# Side-chain swaps in an antibody against an Actinomycetaceae thioesterase

The surface covered by this antibody Fv was a stretch of β-strands and adjoining loops on a thioesterase superfamily protein from Actinomycetaceae. The strands mixed hydrophobic, polar and charged side chains, and one loop was distinctly acidic.

Target sequence: MTRDVLTINDAELAARMQVTVLSASVSEVVEQIPTAGSLQPFGVLHGGANAFLVEDAASRLALLNAPEGRIAVGTELNISQLAPNLTGTATAYAKVIRAGHRSLTAHVDIVDAENELTATGRMTCVFIRQPGQ

Starting Fv: VH: QITLKESGPTLVKPTQTLTLTCTFSGFSLSDVGMRASWIRQPPGKALEWLASIWHFDLQRYNPSLKSRLTVTKDTSKNQVVLTMTNMDPVDTATYYCARNRKGGFAYWGQGTLVTVSS VL: DIQMTQSPSSLSTSVGDRVTITCRASQDISNRLAWYQQKPGKAPKLLIYDASKLQSGVASRFSGSGSGTDFTFTISSLQPEDVATYFCQQYGPLEWTFGQGTKLEIK

The two are predicted to dock like this:
Amino acid sequence: MTRDVLTINDAELAARMQVTVLSASVSEVVEQIPTAGSLQPFGVLHGGANAFLVEDAASRLALLNAPEGRIAVGTELNISQLAPNLTGTATAYAKVIRAGHRSLTAHVDIVDAENELTATGRMTCVFIRQPGQ
Amino acid sequence: QITLKESGPTLVKPTQTLTLTCTFSGFSLSDVGMRASWIRQPPGKALEWLASIWHFDLQRYNPSLKSRLTVTKDTSKNQVVLTMTNMDPVDTATYYCARNRKGGFAYWGQGTLVTVSS
Amino acid sequence: DIQMTQSPSSLSTSVGDRVTITCRASQDISNRLAWYQQKPGKAPKLLIYDASKLQSGVASRFSGSGSGTDFTFTISSLQPEDVATYFCQQYGPLEWTFGQGTKLEIK
């Protein structure tokens, strides 16, 4: 696990969502958010928070697989919302489907605090040169 | 009535691969929220979690053993299979399968003692 | 990984006494803790889950409390059939670990 995955800027959206990275490797990223602060009006976790978790977990996984000097940018995000989350956390398990020289595709499962599957998704990232300095 | 039963060899030689099967009755491995697990207990020692598999095929492994473990399921046979490679006498233990949906393991098999010796 | 430490390792007490067993997690596990009873030659039996919730069919003399890192299991009035070894277990999103156990005996 590289230091860059652990130091992805937490001051922006990930910080607002209160992401905690629980585990990260070239094969898997596990991360978690509290549901408080991201509820839809009827008291369940907003489906957009699950989509954010797919994006964020897969992007971290892709960065761990990126060739030296490259960053990962998302090109496709897919999610199926399967069940409401009425619990206190949402946890994403992102795993590599395919990693190539130019791209990575990840599968992401989202579970609630009781280990019930609430969403599942896929994300494709492409590796591009880090923007110029 | 929910029951779980472990089956497989009771004596294994060092370096061999152990394959254990857990057969579920009274419940389906496809049921939402189903998580099946393998736990072992060396004689007189603490329980040690080995691996889990969810109904949607998420797998988790004990990090200290994960290079030696594979867990799979066969929904049509209502079975979960554990494979553990390169067995050693220190792996002598009672092996349990267990099921949980929310917290803790509410259902356990009776366990099977696997002895690893020459 | 998350280590679970139980105290005491063994306990001898009288029928009718209050029994207290503690479990400490090396990290904050919120309420993700279960307590089990195991009798010789038998599989563990779940008593308490989510730190304080009584499993269906379990006698009300058993209870649990705590959150974060410090957890307590209590038998309000010890019965002869409660002679067993008791284990705590954490169940987080990564690995699951058990305490080493507390052997409970009657004087």
């Amino acid at each position: 696990m590289t230091r860059d995955v652990l130091t992805i800027n937490d001051a922006e959206l990930a910080a607002r969502m209160q992401v905690t990275v629980l585990s990260a490797s070239v094969s898997e990223v596990v991360e978690q958010i509290p549901t408080a602060g991201s509820l839809q009006p009827f008291g369940v976790l907003h489906g957009g928070a699950n989509a954010f978790l797919v994006e964020d977990a897969a992007s971290r996984l892709a960065l761990l697989n990126a060739p030296e000097g490259r960053i990962a940018v998302g090109t496709e995000l897919n999610i199926s919302q399967l069940a409401p989350n009425l619990t206190g956390t949402a946890t994403a398990y992102a795993k590599v489907i395919r990693a190539g020289h130019r791209s990575l595709t990840a599968h992401v499962d989202i579970v609630d605090a009781e280990n019930e599957l609430t969403a599942t998704g896929r994300m494709t990232c492409v590796f591009i040169r880090q923007p110029g300095q | 009535q929910i029951t779980l039963k472990e089956s497989g060899p009771t004596l294994v030689k060092p370096t061999q691969t152990l394959t254990l099967t857990c057969t579920f009755s009274g419940f389906s491995l496809s049921d939402v929220g189903m998580r099946a697990s393998w736990i072992r207990q060396p004689p007189g020692k603490a329980l040690e979690w080995l691996a889990s598999i969810w109904h949607f095929d998420l797998q988790r492994y004990n990090p200290s053993l994960k290079s030696r473990l594979t867990v799979t399921k066969d929904t049509s046979k209502n079975q979960v299979v554990l494979t553990m490679t390169n067995m050693d006498p220190v792996d002598t233990a009672t092996y349990y399968c267990a099921r949980n949906r929310k917290g803790g393991f509410a259902y356990w098999g009776q366990g099977t003692l696997v002895t690893v010796s020459s | 990984d998350i280590q679970m430490t139980q105290s005491p390792s063994s306990l001898s007490t009288s029928v009718g006494d209050r029994v207290t067993i503690t479990c400490r997690a090396s990290q904050d596990i919120s309420n993700r803790l279960a307590w089990y009873q195991q009798k010789p030659g038998k599989a563990p039996k779940l008593l308490i889950y989510d730190a304080s919730k009584l499993q269906s069919g379990v006698a009300s003399r058993f209870s649990g409390s705590g959150s974060g890192t410090d957890f307590t299991f209590t038998i309000s009035s010890l019965q002869p059939e409660d002679v067993a070894t008791y284990f705590c277990q954490q169940y987080g999103p990564l690995e699951w670990t058990f305490g080493q156990g507390t052997k409970l005996e009657i004087k």

All structures, and all verdicts on whether a swap helped, hurt or preserved binding, were computed rather than measured. Each design was built on the running best and compared with it. Binder residues are labelled VH or VL and numbered sequentially along each chain; all others belong to the target.

## VH R60Y

The first design replaced VH R60, in CDR-H2, with tyrosine. The starting Fv could not be placed reliably on the target, so the arginine's partners were unknown. In our computational screen, the swap was predicted to weaken binding. The variant could not be placed either, leaving no structural explanation.

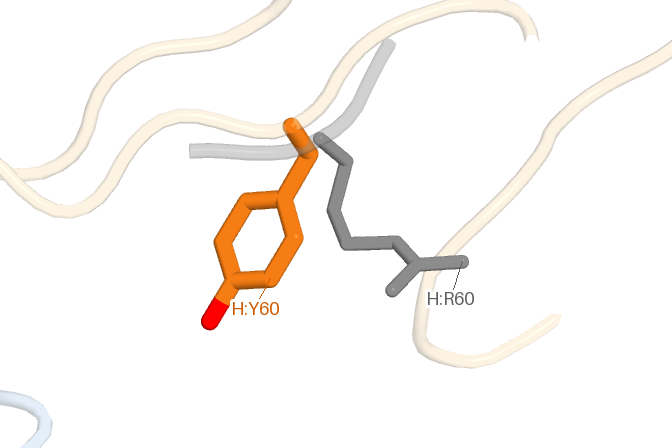
VH R60Y, with the old binder laid onto the new pose, the old side chain gray and the new orange; target residues, blue in close-ups, are too distant to appear. Throughout, dashed lines are the polar contacts of just the one model drawn; some don't hold up in repeat predictions, and the text doesn't count them.

## VL R32K and VL L94P

Lysine replaced VL R32 in CDR-L1, and proline replaced VL L94 in CDR-L3, again with the original contacts unknown. Against the target, the pair made for a worse predicted binder. No trustworthy pose emerged to explain why, and the start remained the running best.

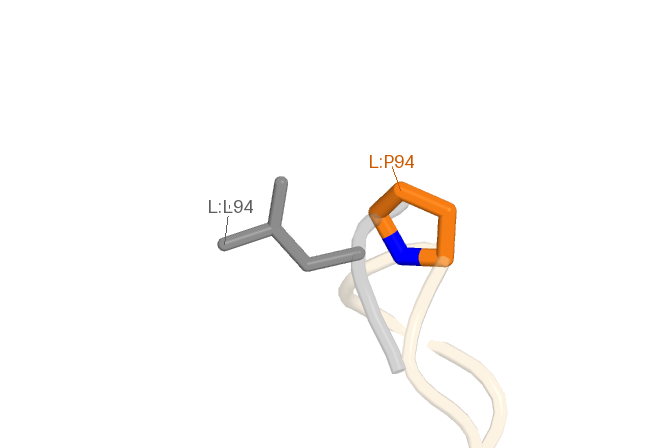
VL L94P, with the old binder laid onto the new pose and no target residue near enough to draw.

## VH F56T

VH F56, a CDR-H2 aromatic with no assignable contacts, became threonine. Predicted binding improved greatly, and this design became the running best. The Fv now took a definite pose, in which VH T56 hydrogen-bonded to D109 and rested against L117. Threonine probably suited this mixed patch by offering a hydroxyl to the carboxylate and a methyl to the leucine, whereas phenylalanine was bulky and had no hydroxyl to give.

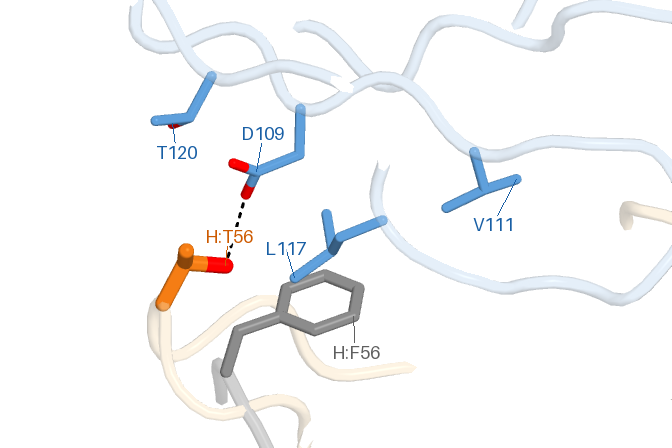
VH F56T with target D109, V111, L117 and T120.

## VL Y49H

The framework residue VL Y49, which grazed E114, became histidine. The swap was predicted to leave binding about unchanged, and the running best kept tyrosine. Histidine also only grazed E114. Elsewhere, VH G103 gained a backbone-to-backbone hydrogen bond with E114 and VL P93 met T91, without evident benefit.

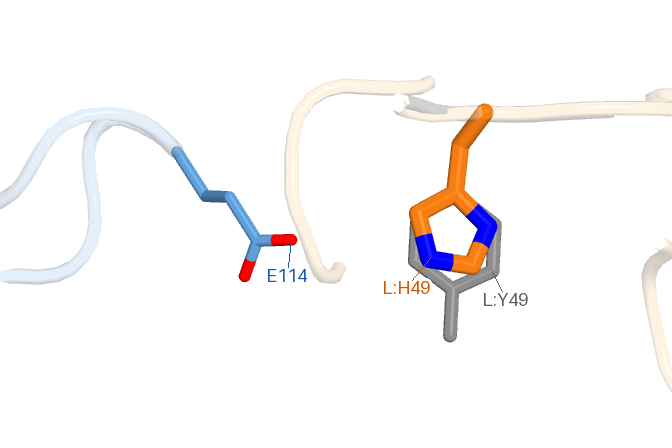
VL Y49H beside target E114.

## VH G33Y and VH G103T

VH G33 in CDR-H1 brushed E116, and VH G103 in CDR-H3 brushed E114. Changing them to tyrosine and threonine made for a far worse predicted binder, with no reliable pose. Glycine fits tight spaces and unusual backbone angles, so either position may have lacked room for a side chain.

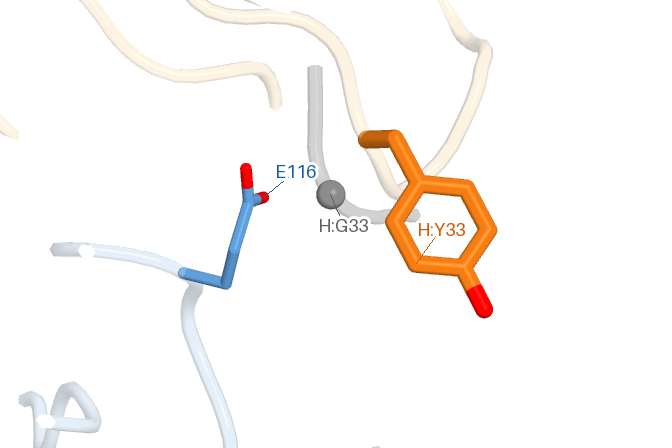
VH G33Y beside target E116.

## VL P93S

Serine replaced VL P93, a CDR-L3 residue that lay against L22 and hydrogen-bonded to Y93 through its backbone. Modelled binding worsened sharply, and the pose became uncertain. The proline ring probably supplied both a hydrophobic surface and a restraint on the loop's shape.

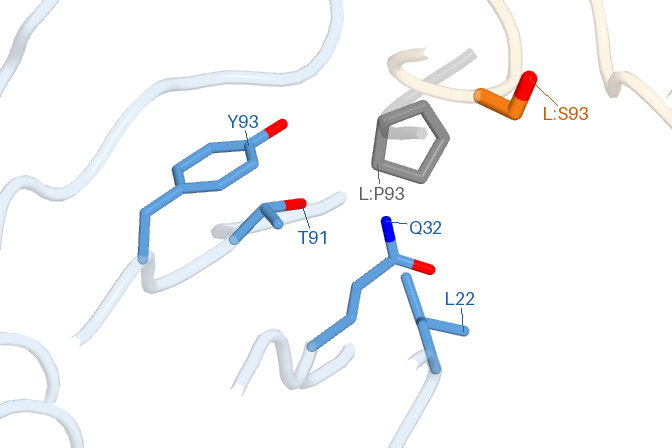
VL P93S laid onto the earlier pose, with target L22, Q32, T91 and Y93.

## VH L58F

VH L58, nestled against Y93 and D109 from CDR-H2, became phenylalanine. In our screen, this was predicted to weaken binding greatly. The ring kept both neighbours, the VH Q59 backbone gained a hydrogen bond to K95, and VL R32 settled against A113. However, VH T56 lost its hydrogen bond to D109. The larger side chain may have disturbed an interaction worth more than those it added.

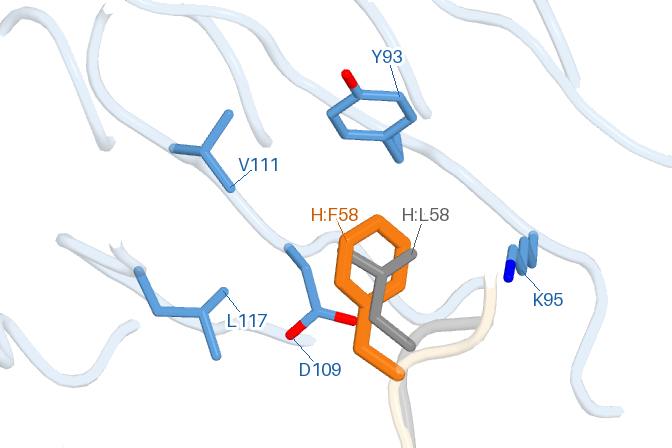
VH L58F with target Y93, K95, D109, V111 and L117.

## VH G103Y and VL R32K

Tyrosine replaced VH G103 and lysine replaced VL R32, residues in faint contact with E114 and A113, respectively. The result was a much poorer predicted binder that could not be placed with confidence. Crowding at VH position 103 would fit both this design and the earlier one with threonine there, but neither tested that position alone.

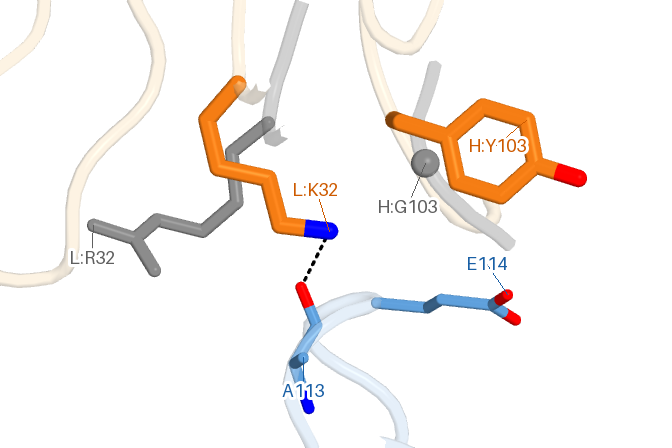
VL R32K and VH G103Y with target A113 and E114.

## VL R32K and VL W96L

VL R32K, at the edge of A113, was next paired with leucine in place of VL W96, which pressed on N115 from CDR-L3. Computed binding worsened greatly, and no dependable pose remained. Losing the broad indole surface was a plausible cause, although the lysine's share could not be separated.

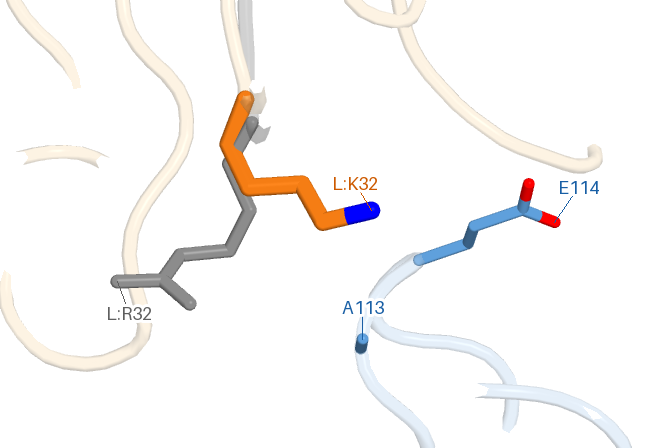
VL R32K with target A113 and E114.

## VH K102Y

VH K102 in CDR-H3, whose backbone hydrogen-bonded to E116, became tyrosine. The swap was predicted to weaken binding. Tyrosine kept that bond and even added packing against E116, so the cost may have come from removing a positive charge beside an acidic loop.

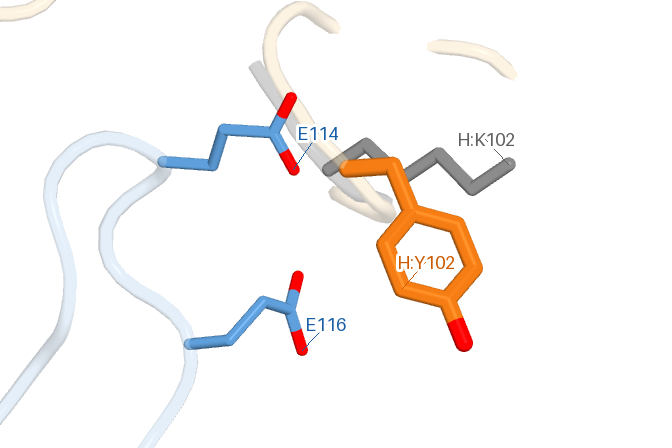
VH K102Y with target E114 and E116.

## VH H55V and VL Y49H

Valine replaced VH H55, which skimmed L82 and L117 from CDR-H2, and histidine again replaced VL Y49 near E114. Together they made for a better predicted binder, and both entered the running best.

VH V55 touched L117 only lightly, as VL H49 did E114. VH T56 now also packed against D109, and the backbone bond from VH G103 to E114 reappeared. Since VL Y49H alone had been neutral, the smaller valine may have helped by letting its neighbour settle, though a joint effect remained possible.

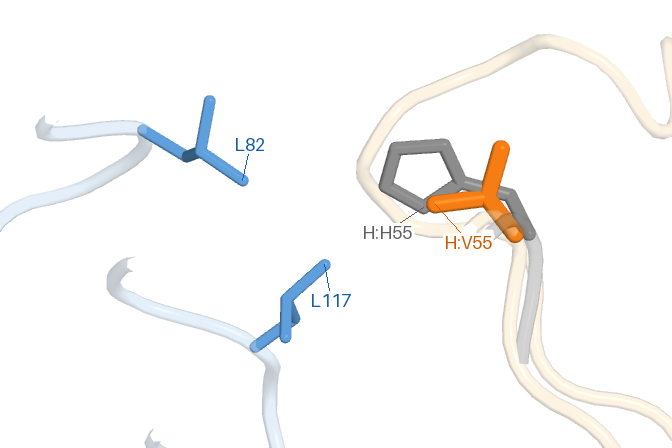
VH H55V with target L82 and L117.

## VH W54F

VH W54 in CDR-H2, which hydrogen-bonded to the backbone of N115, became phenylalanine. Predicted binding worsened. The new ring made only glancing contact with V111 and N115. Phenylalanine lacks the indole NH, which suggested that this position needed a donor as well as a ring.

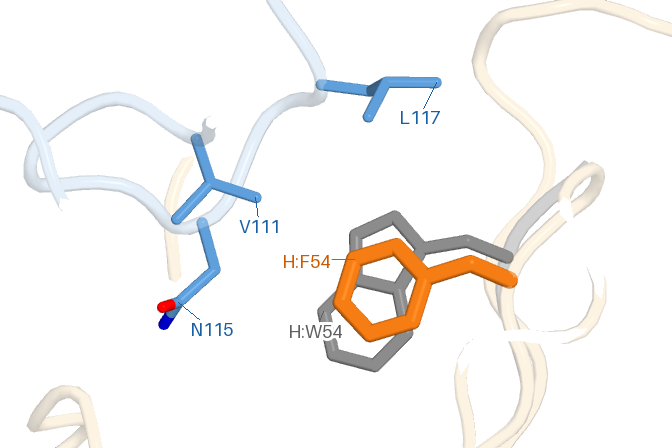
VH W54F with target V111, N115 and L117.

## VL P93N

VL P93, still against L22 and backbone-bonded to Y93, became asparagine. Our screen predicted much weaker binding, and the Fv had no settled placement. As with serine, a more flexible polar residue apparently could not stand in for the proline ring.

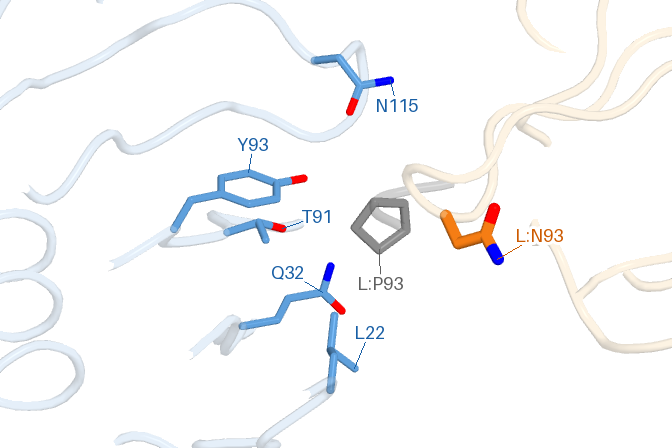
VL P93N laid onto the earlier pose, with target L22, Q32, T91, Y93 and N115.

## VH R60F and VH K102N

Phenylalanine replaced VH R60, which formed a salt bridge with E28 and leaned on Y93, while asparagine replaced VH K102, backbone-bonded to E116. This made for a far worse predicted binder, without a credible pose. Each swap removed a positive charge near a target glutamate, so either or both could have been responsible.

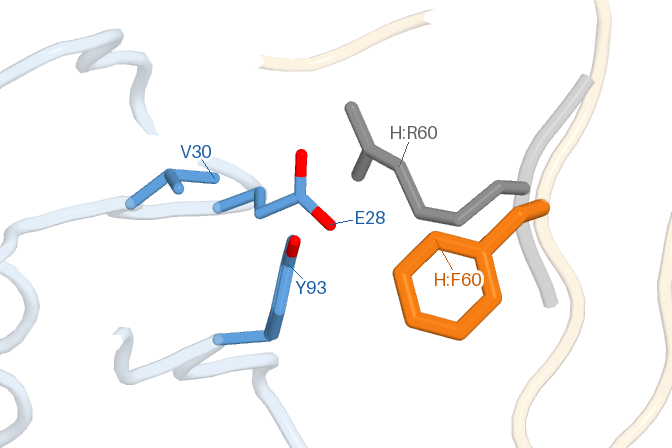
VH R60F laid onto the earlier pose, with target E28, V30 and Y93.

## VH K102R

VH K102, with its backbone bond to E116, next became arginine. Modelled binding roughly held, and the running best kept lysine. Arginine preserved the bond and added a salt bridge to E114. Set beside the tyrosine result, this suggested that carrying a positive charge mattered more than forming that particular bridge.

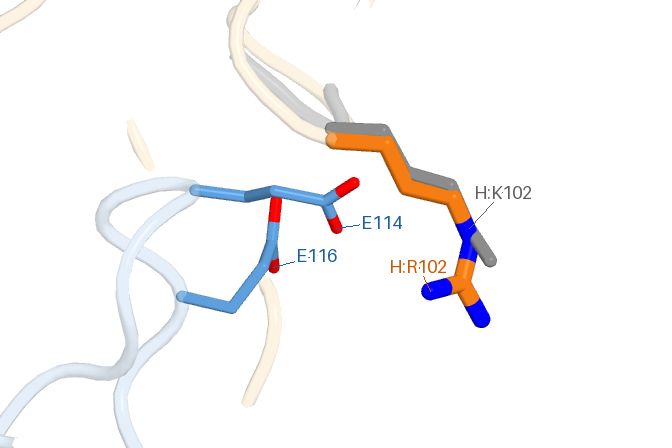
VH K102R with target E114 and E116.

## VL R32T

VL R32, in marginal contact with A113, became threonine. Binding was predicted to stay about the same, and the swap was not carried forward. Threonine's contact with A113 was equally slight, implying that neither length nor charge mattered much here.

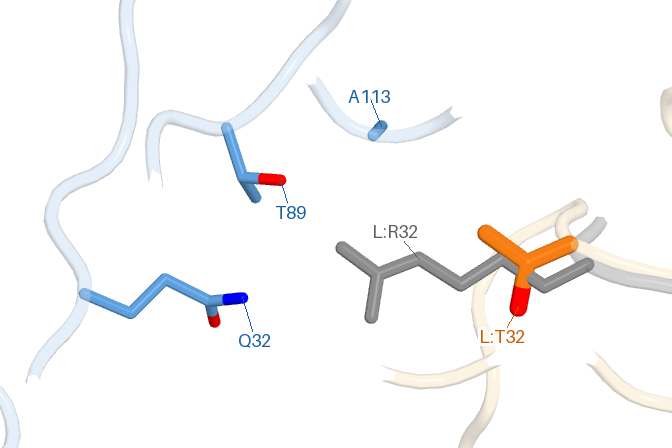
VL R32T with target Q32, T89 and A113.

## VH R35V

Valine replaced VH R35 in CDR-H1. The arginine had hydrogen-bonded to the backbones of E114 and N115, packed against N115 and formed a salt bridge with E116. The swap made for a better predicted binder, which became the running best.

Valine scarcely reached N115, but VH R101 now formed a salt bridge with E116. Burying an arginine means stripping away its water, and the old contacts may not have repaid that cost when another arginine could serve the same glutamate.

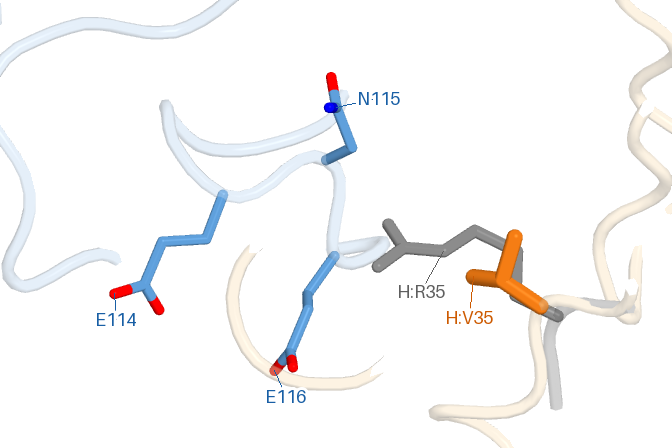
VH R35V with target E114, N115 and E116.

## VH R35V, VH H55V, VH F56T and VL Y49H together

The best design overall carried these four swaps. It had a confidently modelled interface and was predicted to bind far better than the start.

Final Fv: VH: QITLKESGPTLVKPTQTLTLTCTFSGFSLSDVGMVASWIRQPPGKALEWLASIWVTDLQRYNPSLKSRLTVTKDTSKNQVVLTMTNMDPVDTATYYCARNRKGGFAYWGQGTLVTVSS VL: DIQMTQSPSSLSTSVGDRVTITCRASQDISNRLAWYQQKPGKAPKLLIHDASKLQSGVASRFSGSGSGTDFTFTISSLQPEDVATYFCQQYGPLEWTFGQGTKLEIK

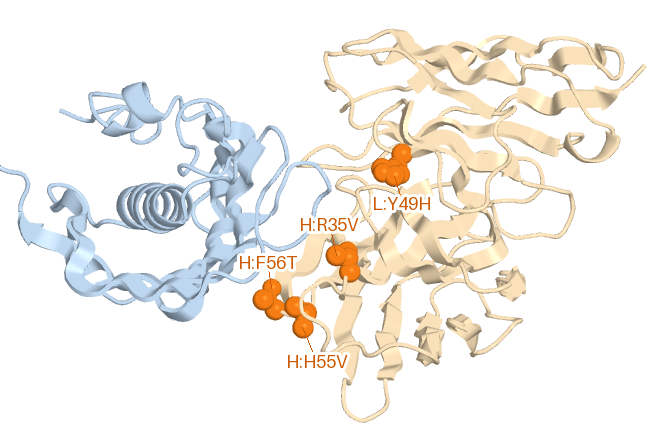
The whole final complex, with the target pale blue, the binder pale orange and the side chains that differ from the start as orange spheres.

## What this target wanted from a binder

Along the strands, the predictions favored a closely fitted CDR-H2: a small hydroxyl-bearing VH T56 at D109, a medium-sized hydrophobic VH L58 against Y93, and probably a positive VH R60 opposite E28 and a compact VH V55. From CDR-L3, they favored the rigid VL P93 on L22, with VL L94 covering L22 and V30 alongside it.

At the acidic loop, they favored the VH W54 donor for the N115 backbone and either lysine or arginine at VH position 102. Valine was preferred at VH position 35, leaving E116 to VH R101. Keeping the tiny VH G103 and the broad VL W96 also looked prudent, although that evidence came only from paired swaps. VL positions 32 and 49 tolerated the single swaps tried.

The predictions argued against phenylalanine at VH positions 54, 56 and 58, polar replacements for VL P93, and loss of charge at VH positions 60 and 102. Extra contacts alone were a poor guide, since some designs gained them without any predicted benefit.